Client: An arginine on a strand of the target lies against one of my binder's phenylalanines, a charge beside an aromatic ring. The target is a STAS/SEC14 domain-containing protein from Asticcacaulis sp. AC460, and the binder is a 63-residue minibinder.

Target: MSLVSVTVDETRRLITVRLIGNEPGQVYVDQALANYDRIDQPWRYNRLIDLRQYRGFMALSEIEQVGRYWAKRMVGRIERPRIALLTRDPLAHARIRSVGAMFTDIHFRAFKSRREAMDWLAEMEAAV

Starting binder: GPRRHRFYITLPGGGEAVIDAAVPDDEILERIFDFLFIVAENPRRFATPDDVRAAFRAAFPDA

In silico complex, binder last:
Amino acid sequence: MSLVSVTVDETRRLITVRLIGNEPGQVYVDQALANYDRIDQPWRYNRLIDLRQYRGFMALSEIEQVGRYWAKRMVGRIERPRIALLTRDPLAHARIRSVGAMFTDIHFRAFKSRREAMDWLAEMEAAV
Amino acid sequence: GPRRHRFYITLPGGGEAVIDAAVPDDEILERIFDFLFIVAENPRRFATPDDVRAAFRAAFPDA
Repeated sequence: MSLVSVTVDETRRLITVRLIGNEPGQVYVDQALANYDRIDQPWRYNRLIDLRQYRGFMALSEIEQVGRYWAKRMVGRIERPRIALLTRDPLAHARIRSVGAMFTDIHFRAFKSRREAMDWLAEMEAAV
Repeated sequence: GPRRHRFYITLPGGGEAVIDAAVPDDEILERIFDFLFIVAENPRRFATPDDVRAAFRAAFPDA
């Protein structure tokens, strides 16, 4: 079974990507990227990547594809969106810590709790 | 204007349902996410985007 849901919440300026099932990671990457292309100015939105119902394995090369996509979309943009990864998988939490430097100046964090992720995504940028 | 969420839902067969809905709070959003999990679990029942849209309208008539 598989389903990808990409949801745009204009009130929160939030894109939520939900992956469901255990298909190969490339299937989910292809579908997510195609959906990001449908969103006008997607760099203006924070992202929640909800993996709580995902039981597959995302290869490092697939994570890098997503990173390269956003690196291109962020060229010349001043926005610095926050990206929250929602999962209880400790391997995913460890991988976020080790690959975080591969994504440019973005705020990238893993969370086990949707409430904590949403609280963090709603924070004002303190640097201003 | 009303706060709208747009859902881009990709089915196992590659079909895509696009749903615009009024989502006034997170409780309604979580119910929609539960609905999407049911869609994922029942591919024969939700074989086409039209099946998903019809079931969504029935489950969330005010959205």

Consultant: That is target R18, against binder F33. The binder's first strand pairs with the target strand running through V4, V6 and V8, while its first helix reaches target L3, R12, R18, I20 and R114. None of these binders has been made or tested, so structures and binding effects alike are predictions. Each mutant is compared with the parent, the best design so far.

Client: Would L11K hurt how the binder sticks to the target?

Consultant: No, it is predicted to have no real effect, so the parent stays. L11, on the binder's first strand, has no steady target contact, and lysine only grazes target S2 and L3. Binder P12 gains packing against target S2 and V27, and binder E41 against M1, without a net benefit.

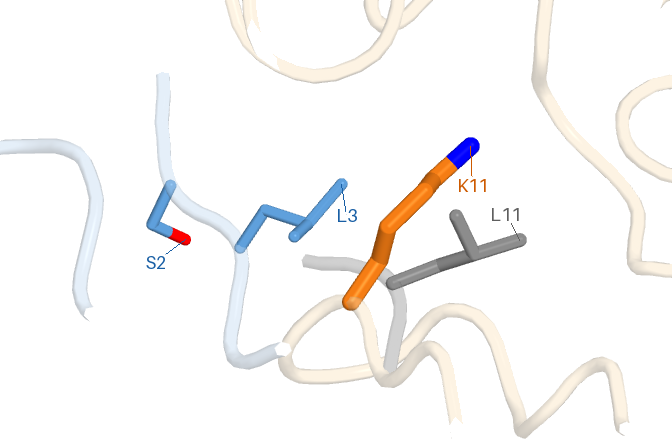
L11K beside target S2 and L3, with the old side chain gray, the new one orange and target residues blue. In every panel, a dashed line is a polar contact in that particular model; the description keeps to bonds found in a majority of the models.

Client: Does D26K give better affinity than the parent has?

Consultant: No, far poorer predicted affinity. D26, on the binder's first helix, forms salt bridges with target R12 and R114. The mutant cannot be placed reliably on the target, probably because lysine trades those attractions for repulsion.

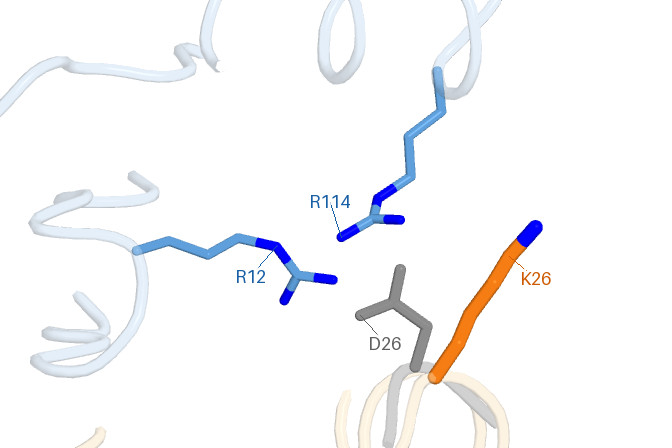
D26K laid onto the parent's pose, with target R12 and R114.

Client: What's the verdict on I9M?

Consultant: Unfavourable, with weaker predicted binding. I9 packs against target L3 from the binder's first strand, and with methionine the binding arrangement becomes uncertain. Both are hydrophobic, so I suspect shape: branched isoleucine suits a strand, while methionine is longer and more flexible.

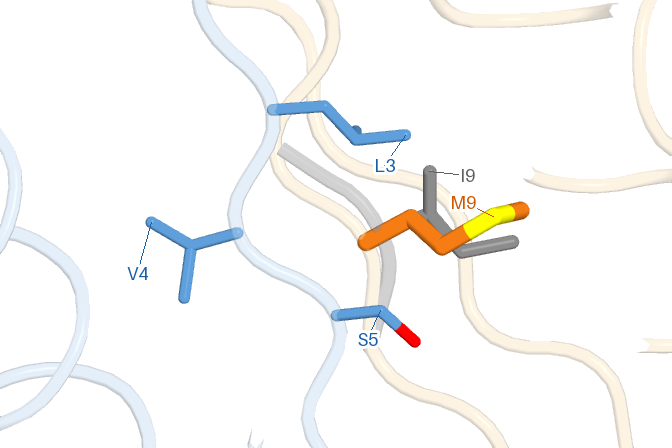
I9M with target L3, V4 and S5.

Client: Does L36D tend to improve or spoil binding?

Consultant: It is predicted to spoil it badly. L36, on the first helix, only brushes target L3, S5 and I20, yet aspartate leaves no dependable model of the complex. A charge may be costly in these partly hydrophobic surroundings, and aspartate is also a poorer helix former.

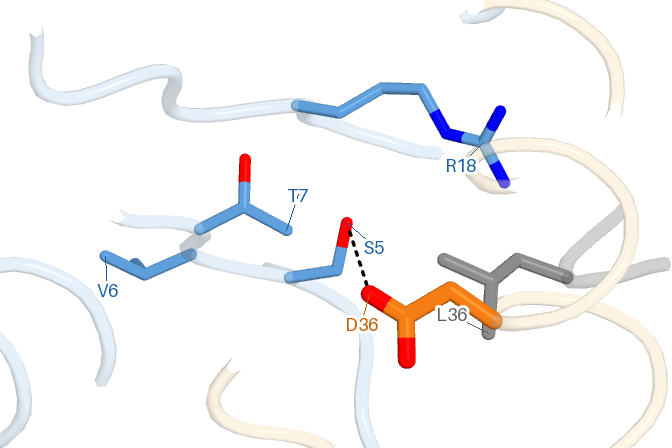
L36D with target S5, V6, T7 and R18.

Client: Would Y8E be preferred over the parent for engaging the target?

Consultant: No, the parent is expected to bind far better. On the first strand, Y8 hydrogen-bonds backbone to backbone with target V6 and packs against V6, N35 and R38. Glutamate might seem a natural partner for R38, but the mutant finds no convincing placement. The ring's broad surface probably matters more than a possible charge pair.

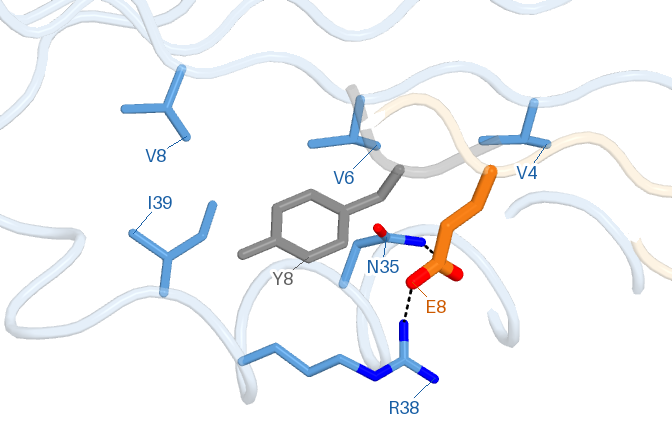
Y8E with target V4, V6, V8, N35, R38 and I39.

Client: Would V39Y hurt binding?

Consultant: Yes, it's predicted to hurt a great deal. V39 packs against target L3 from the first helix, alongside binder I9 and A40. With tyrosine, how the proteins meet is unclear. The ring may be too bulky for that cluster.

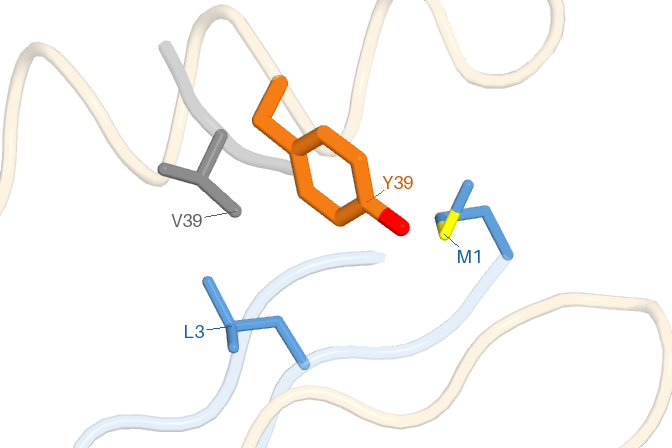
V39Y with target M1 and L3.

Client: Does Y8W give better affinity?

Consultant: No, about equal predicted affinity, and the parent stays. Tryptophan keeps the backbone bond and packing with target V6, and packs against target V8 instead of N35 and R38. Elsewhere, binder R6 gains a backbone hydrogen bond to target T7 and binder E41 packs against M1, while binder H5 loses its packing on T7. Taken with Y8E, this suggests the position wants an aromatic ring, with some freedom as to which.

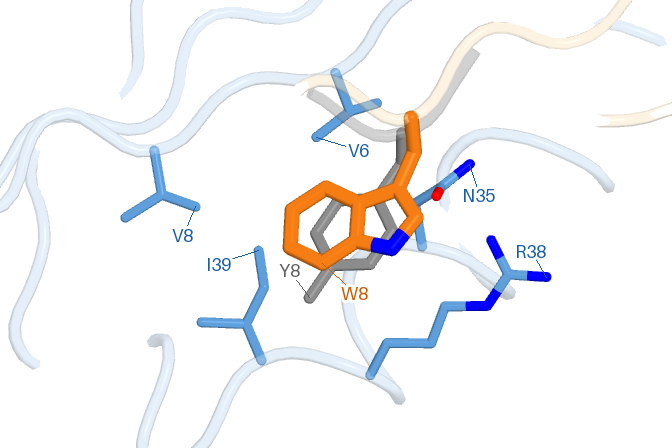
Y8W with target V6, V8, N35, R38 and I39.

Client: What's the verdict on L36V?

Consultant: Unfavourable: the modelled binding weakens. Leucine's light contacts with target L3, S5 and I20 give way to an uncertain placement. Valine carries no charge, so charge cannot be the only trouble at this position. Like aspartate, it is shorter than leucine and less suited to a helix.

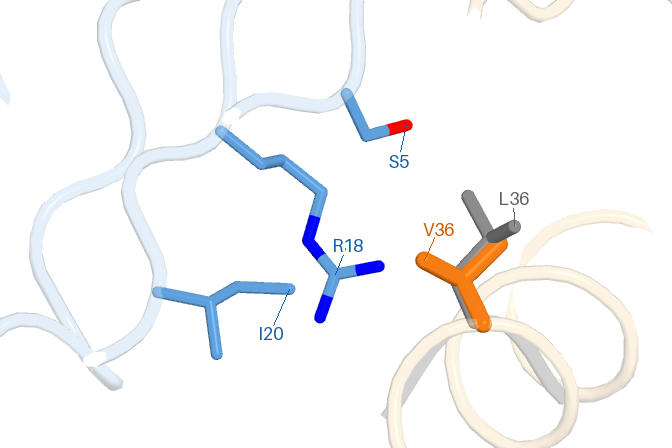
L36V with target S5, R18 and I20.

Client: Does L11V improve binding or spoil it?

Consultant: It is expected to spoil it, leaving no reliable complex. The contacts don't explain this, since L11 has no steady partner on the target. Lysine is tolerated here, so perhaps a longer side chain without branching near the backbone suits the binder's local structure.

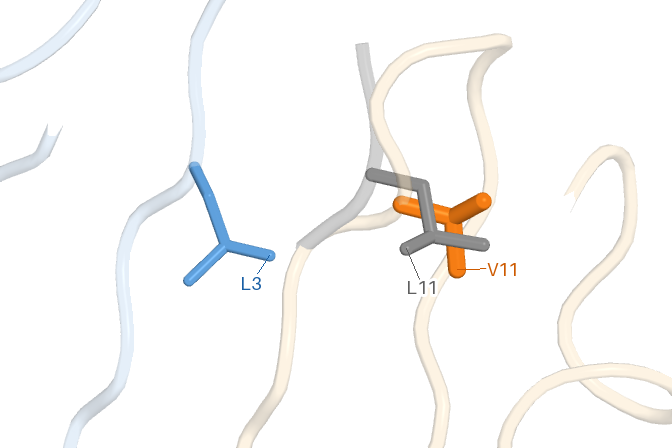
L11V with target L3.

Client: Would E30P be preferred over the parent?

Consultant: No, the parent binds far better in the predictions. E30 forms a salt bridge with target R114, and the mutant has no trustworthy position on the target. Proline removes the charge and is also likely to distort the first helix. This mutant cannot separate those costs.

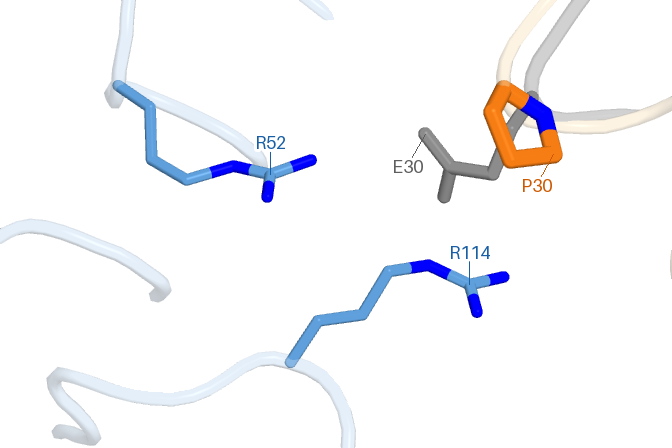
E30P laid onto the parent's pose, with target R52 and R114.

Client: Would H5Y hurt?

Consultant: Yes, it's predicted to hurt. H5, on the first strand, packs against target T7 and D9 and hydrogen-bonds to D9. With tyrosine the complex is poorly defined. Its longer reach may put the hydroxyl in the wrong place to replace histidine's bond.

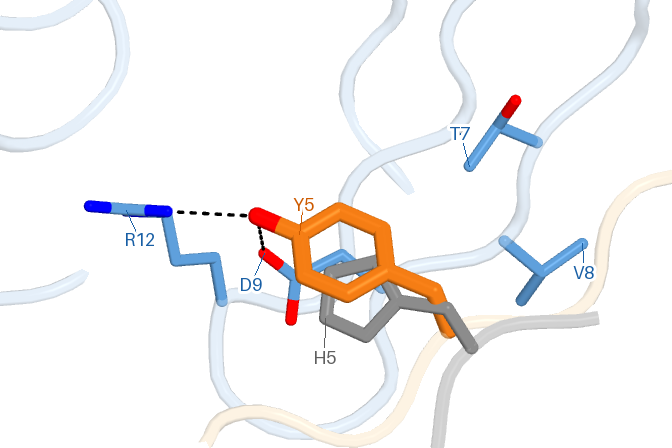
H5Y with target T7, V8, D9 and R12.

Client: Does T10D give better affinity than the parent has?

Consultant: No, poorer computed affinity. T10 shares a backbone hydrogen bond with target V4 and packs against Q31, while the mutant has no clear binding arrangement. Aspartate could make the same backbone bond in principle, but it favours strands less than threonine does, which may loosen the pairing.

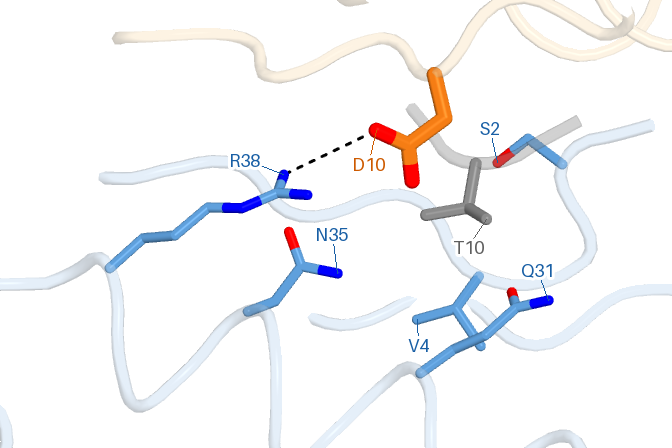
T10D with target S2, V4, Q31, N35 and R38.

Client: What's the verdict on R4P?

Consultant: Favourable: predicted binding improves greatly, and this mutant becomes the parent. R4, near the start of the first strand, only skims target V8, D9 and E10. P4 makes a backbone-to-backbone hydrogen bond with E10, which must use its carbonyl, since proline has no amide hydrogen. Its rigid ring may hold the backbone in a shape that extends the pairing.

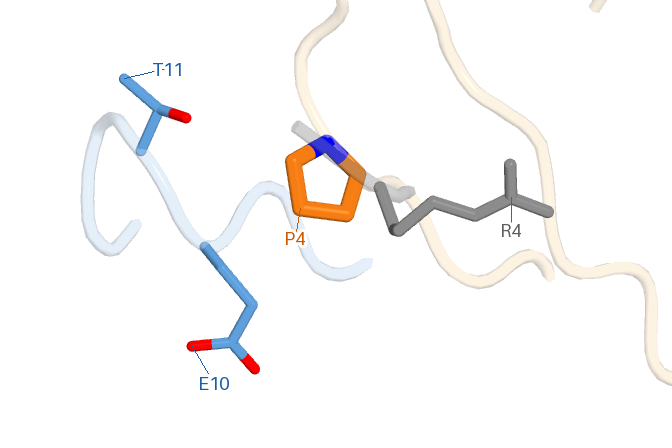
R4P with target E10 and T11.

Client: On that parent, does L36I improve or spoil binding?

Consultant: It is predicted to spoil it severely. Leucine here lightly touches target L3, S5, R18 and I20, and the isoleucine mutant cannot be positioned with any certainty. The two have the same size and similar hydrophobicity, which points to shape. With aspartate and valine also losing, I infer that leucine's particular fit or helix preference matters, perhaps within the binder itself.

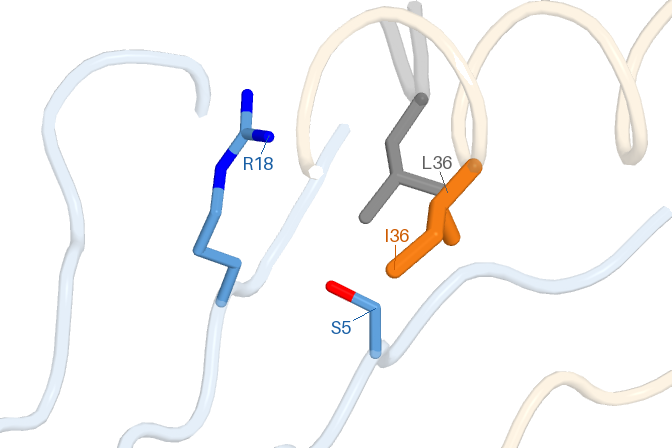
L36I with target S5 and R18.

Client: Would E16V be preferred over the parent?

Consultant: Yes, it is predicted to bind better, so the parent now carries R4P/E16V. E16, on the binder's second strand, forms a salt bridge with target R38, whereas valine packs against that arginine. An exposed salt bridge can be worth little because water competes for both charges. Valine may gain by covering the arginine's hydrocarbon stem and steadying its own strand.

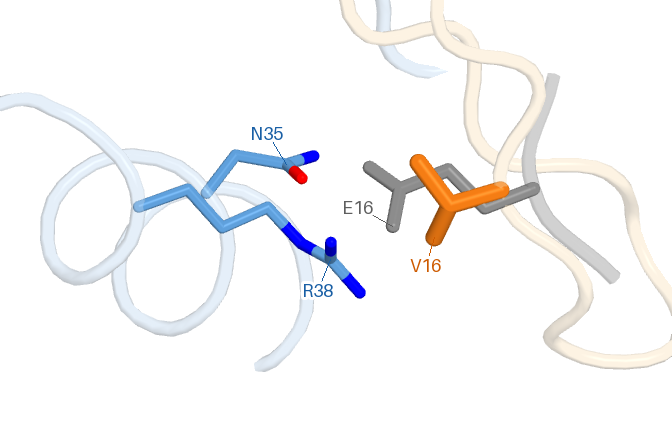
E16V with target N35 and R38.

Client: Would E41A hurt binding?

Consultant: No, the predictions show no real effect, and the parent keeps E41. In this parent, that first-helix glutamate packs against target M1, which alanine scarcely reaches. This contact at the target's very end appears to contribute little.

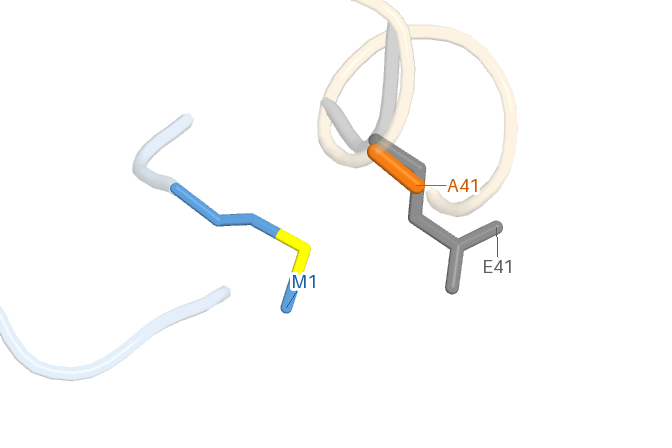
E41A with target M1.

Client: Does R57K give better affinity?

Consultant: No, about equal modelled affinity, so R57 stays. It sits on the binder's second helix, where neither arginine nor lysine makes steady contact with the target. The change also preserves the charge, so little difference is to be expected.

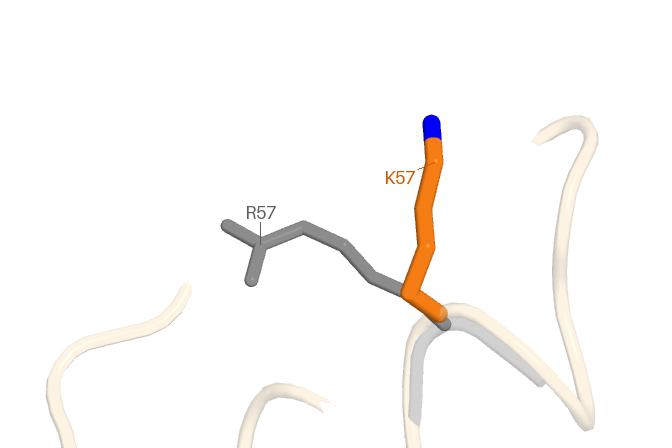
R57K, with no target residue close enough to be drawn.

Client: What's the verdict on F33D?

Consultant: Favourable: predicted binding improves, and the change is kept. F33 packs against target R18 from the first helix. Aspartate still packs there and adds a salt bridge and a backbone hydrogen bond with R18. It also comes close to the like charge of target D50, but the pairing with arginine seems to outweigh that repulsion.

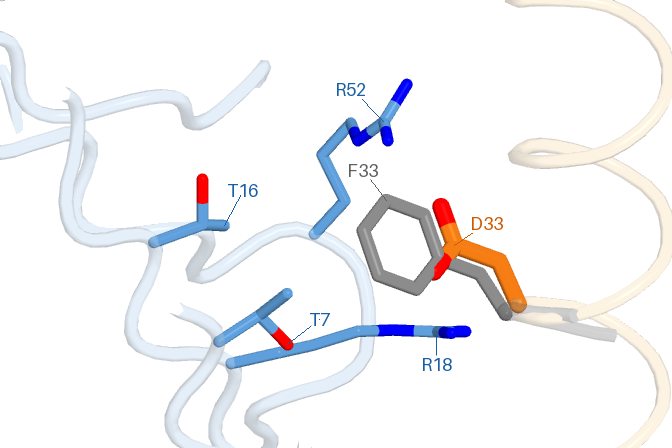
F33D with target T7, T16, R18 and R52.

Client: Which design comes out best overall?

Consultant: R4P/E16V/F33D, which is predicted to bind far better than the starting binder, with a well-defined interface. In its model, binder T10 also hydrogen-bonds to target N35. The bond between P4 and target E10 is not evident there, so that bond alone may not explain proline's benefit.

Final binder: GPRPHRFYITLPGGGVAVIDAAVPDDEILERIDDFLFIVAENPRRFATPDDVRAAFRAAFPDA

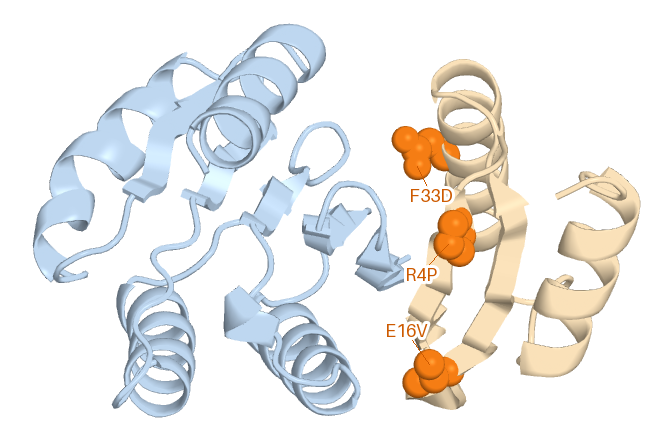
The whole final complex, with the target pale blue, the binder pale orange and the side chains that differ from the start as orange spheres.

Client: So what does this target want from a binder?

Consultant: The predictions favour a paired strand, with binder R6, Y8 and T10 bonding to the backbone of target V8, V6 and V4. Along it, they favour proline at binder position 4, histidine at 5 for target D9, tyrosine or tryptophan at 8, isoleucine at 9 and threonine at 10. On the helix, they favour leucine at 36 and a compact valine at 39, with F37 and A40 completing the packing around target L3 and I20.

The target's arginines call for different partners. The models favour acids at binder positions 26 and 30 for R12 and R114, and aspartate at 33 for R18, but nonpolar packing from positions 8 and 16 for R38. They argue against a positive charge at 26, proline at 30, tyrosine at 5 or 39, and acids at 8, 10 or 36. Even mild-looking changes, such as I9M, L11V, L36V and L36I, are predicted to weaken binding, so a sparse set of target contacts does not make a position free to change.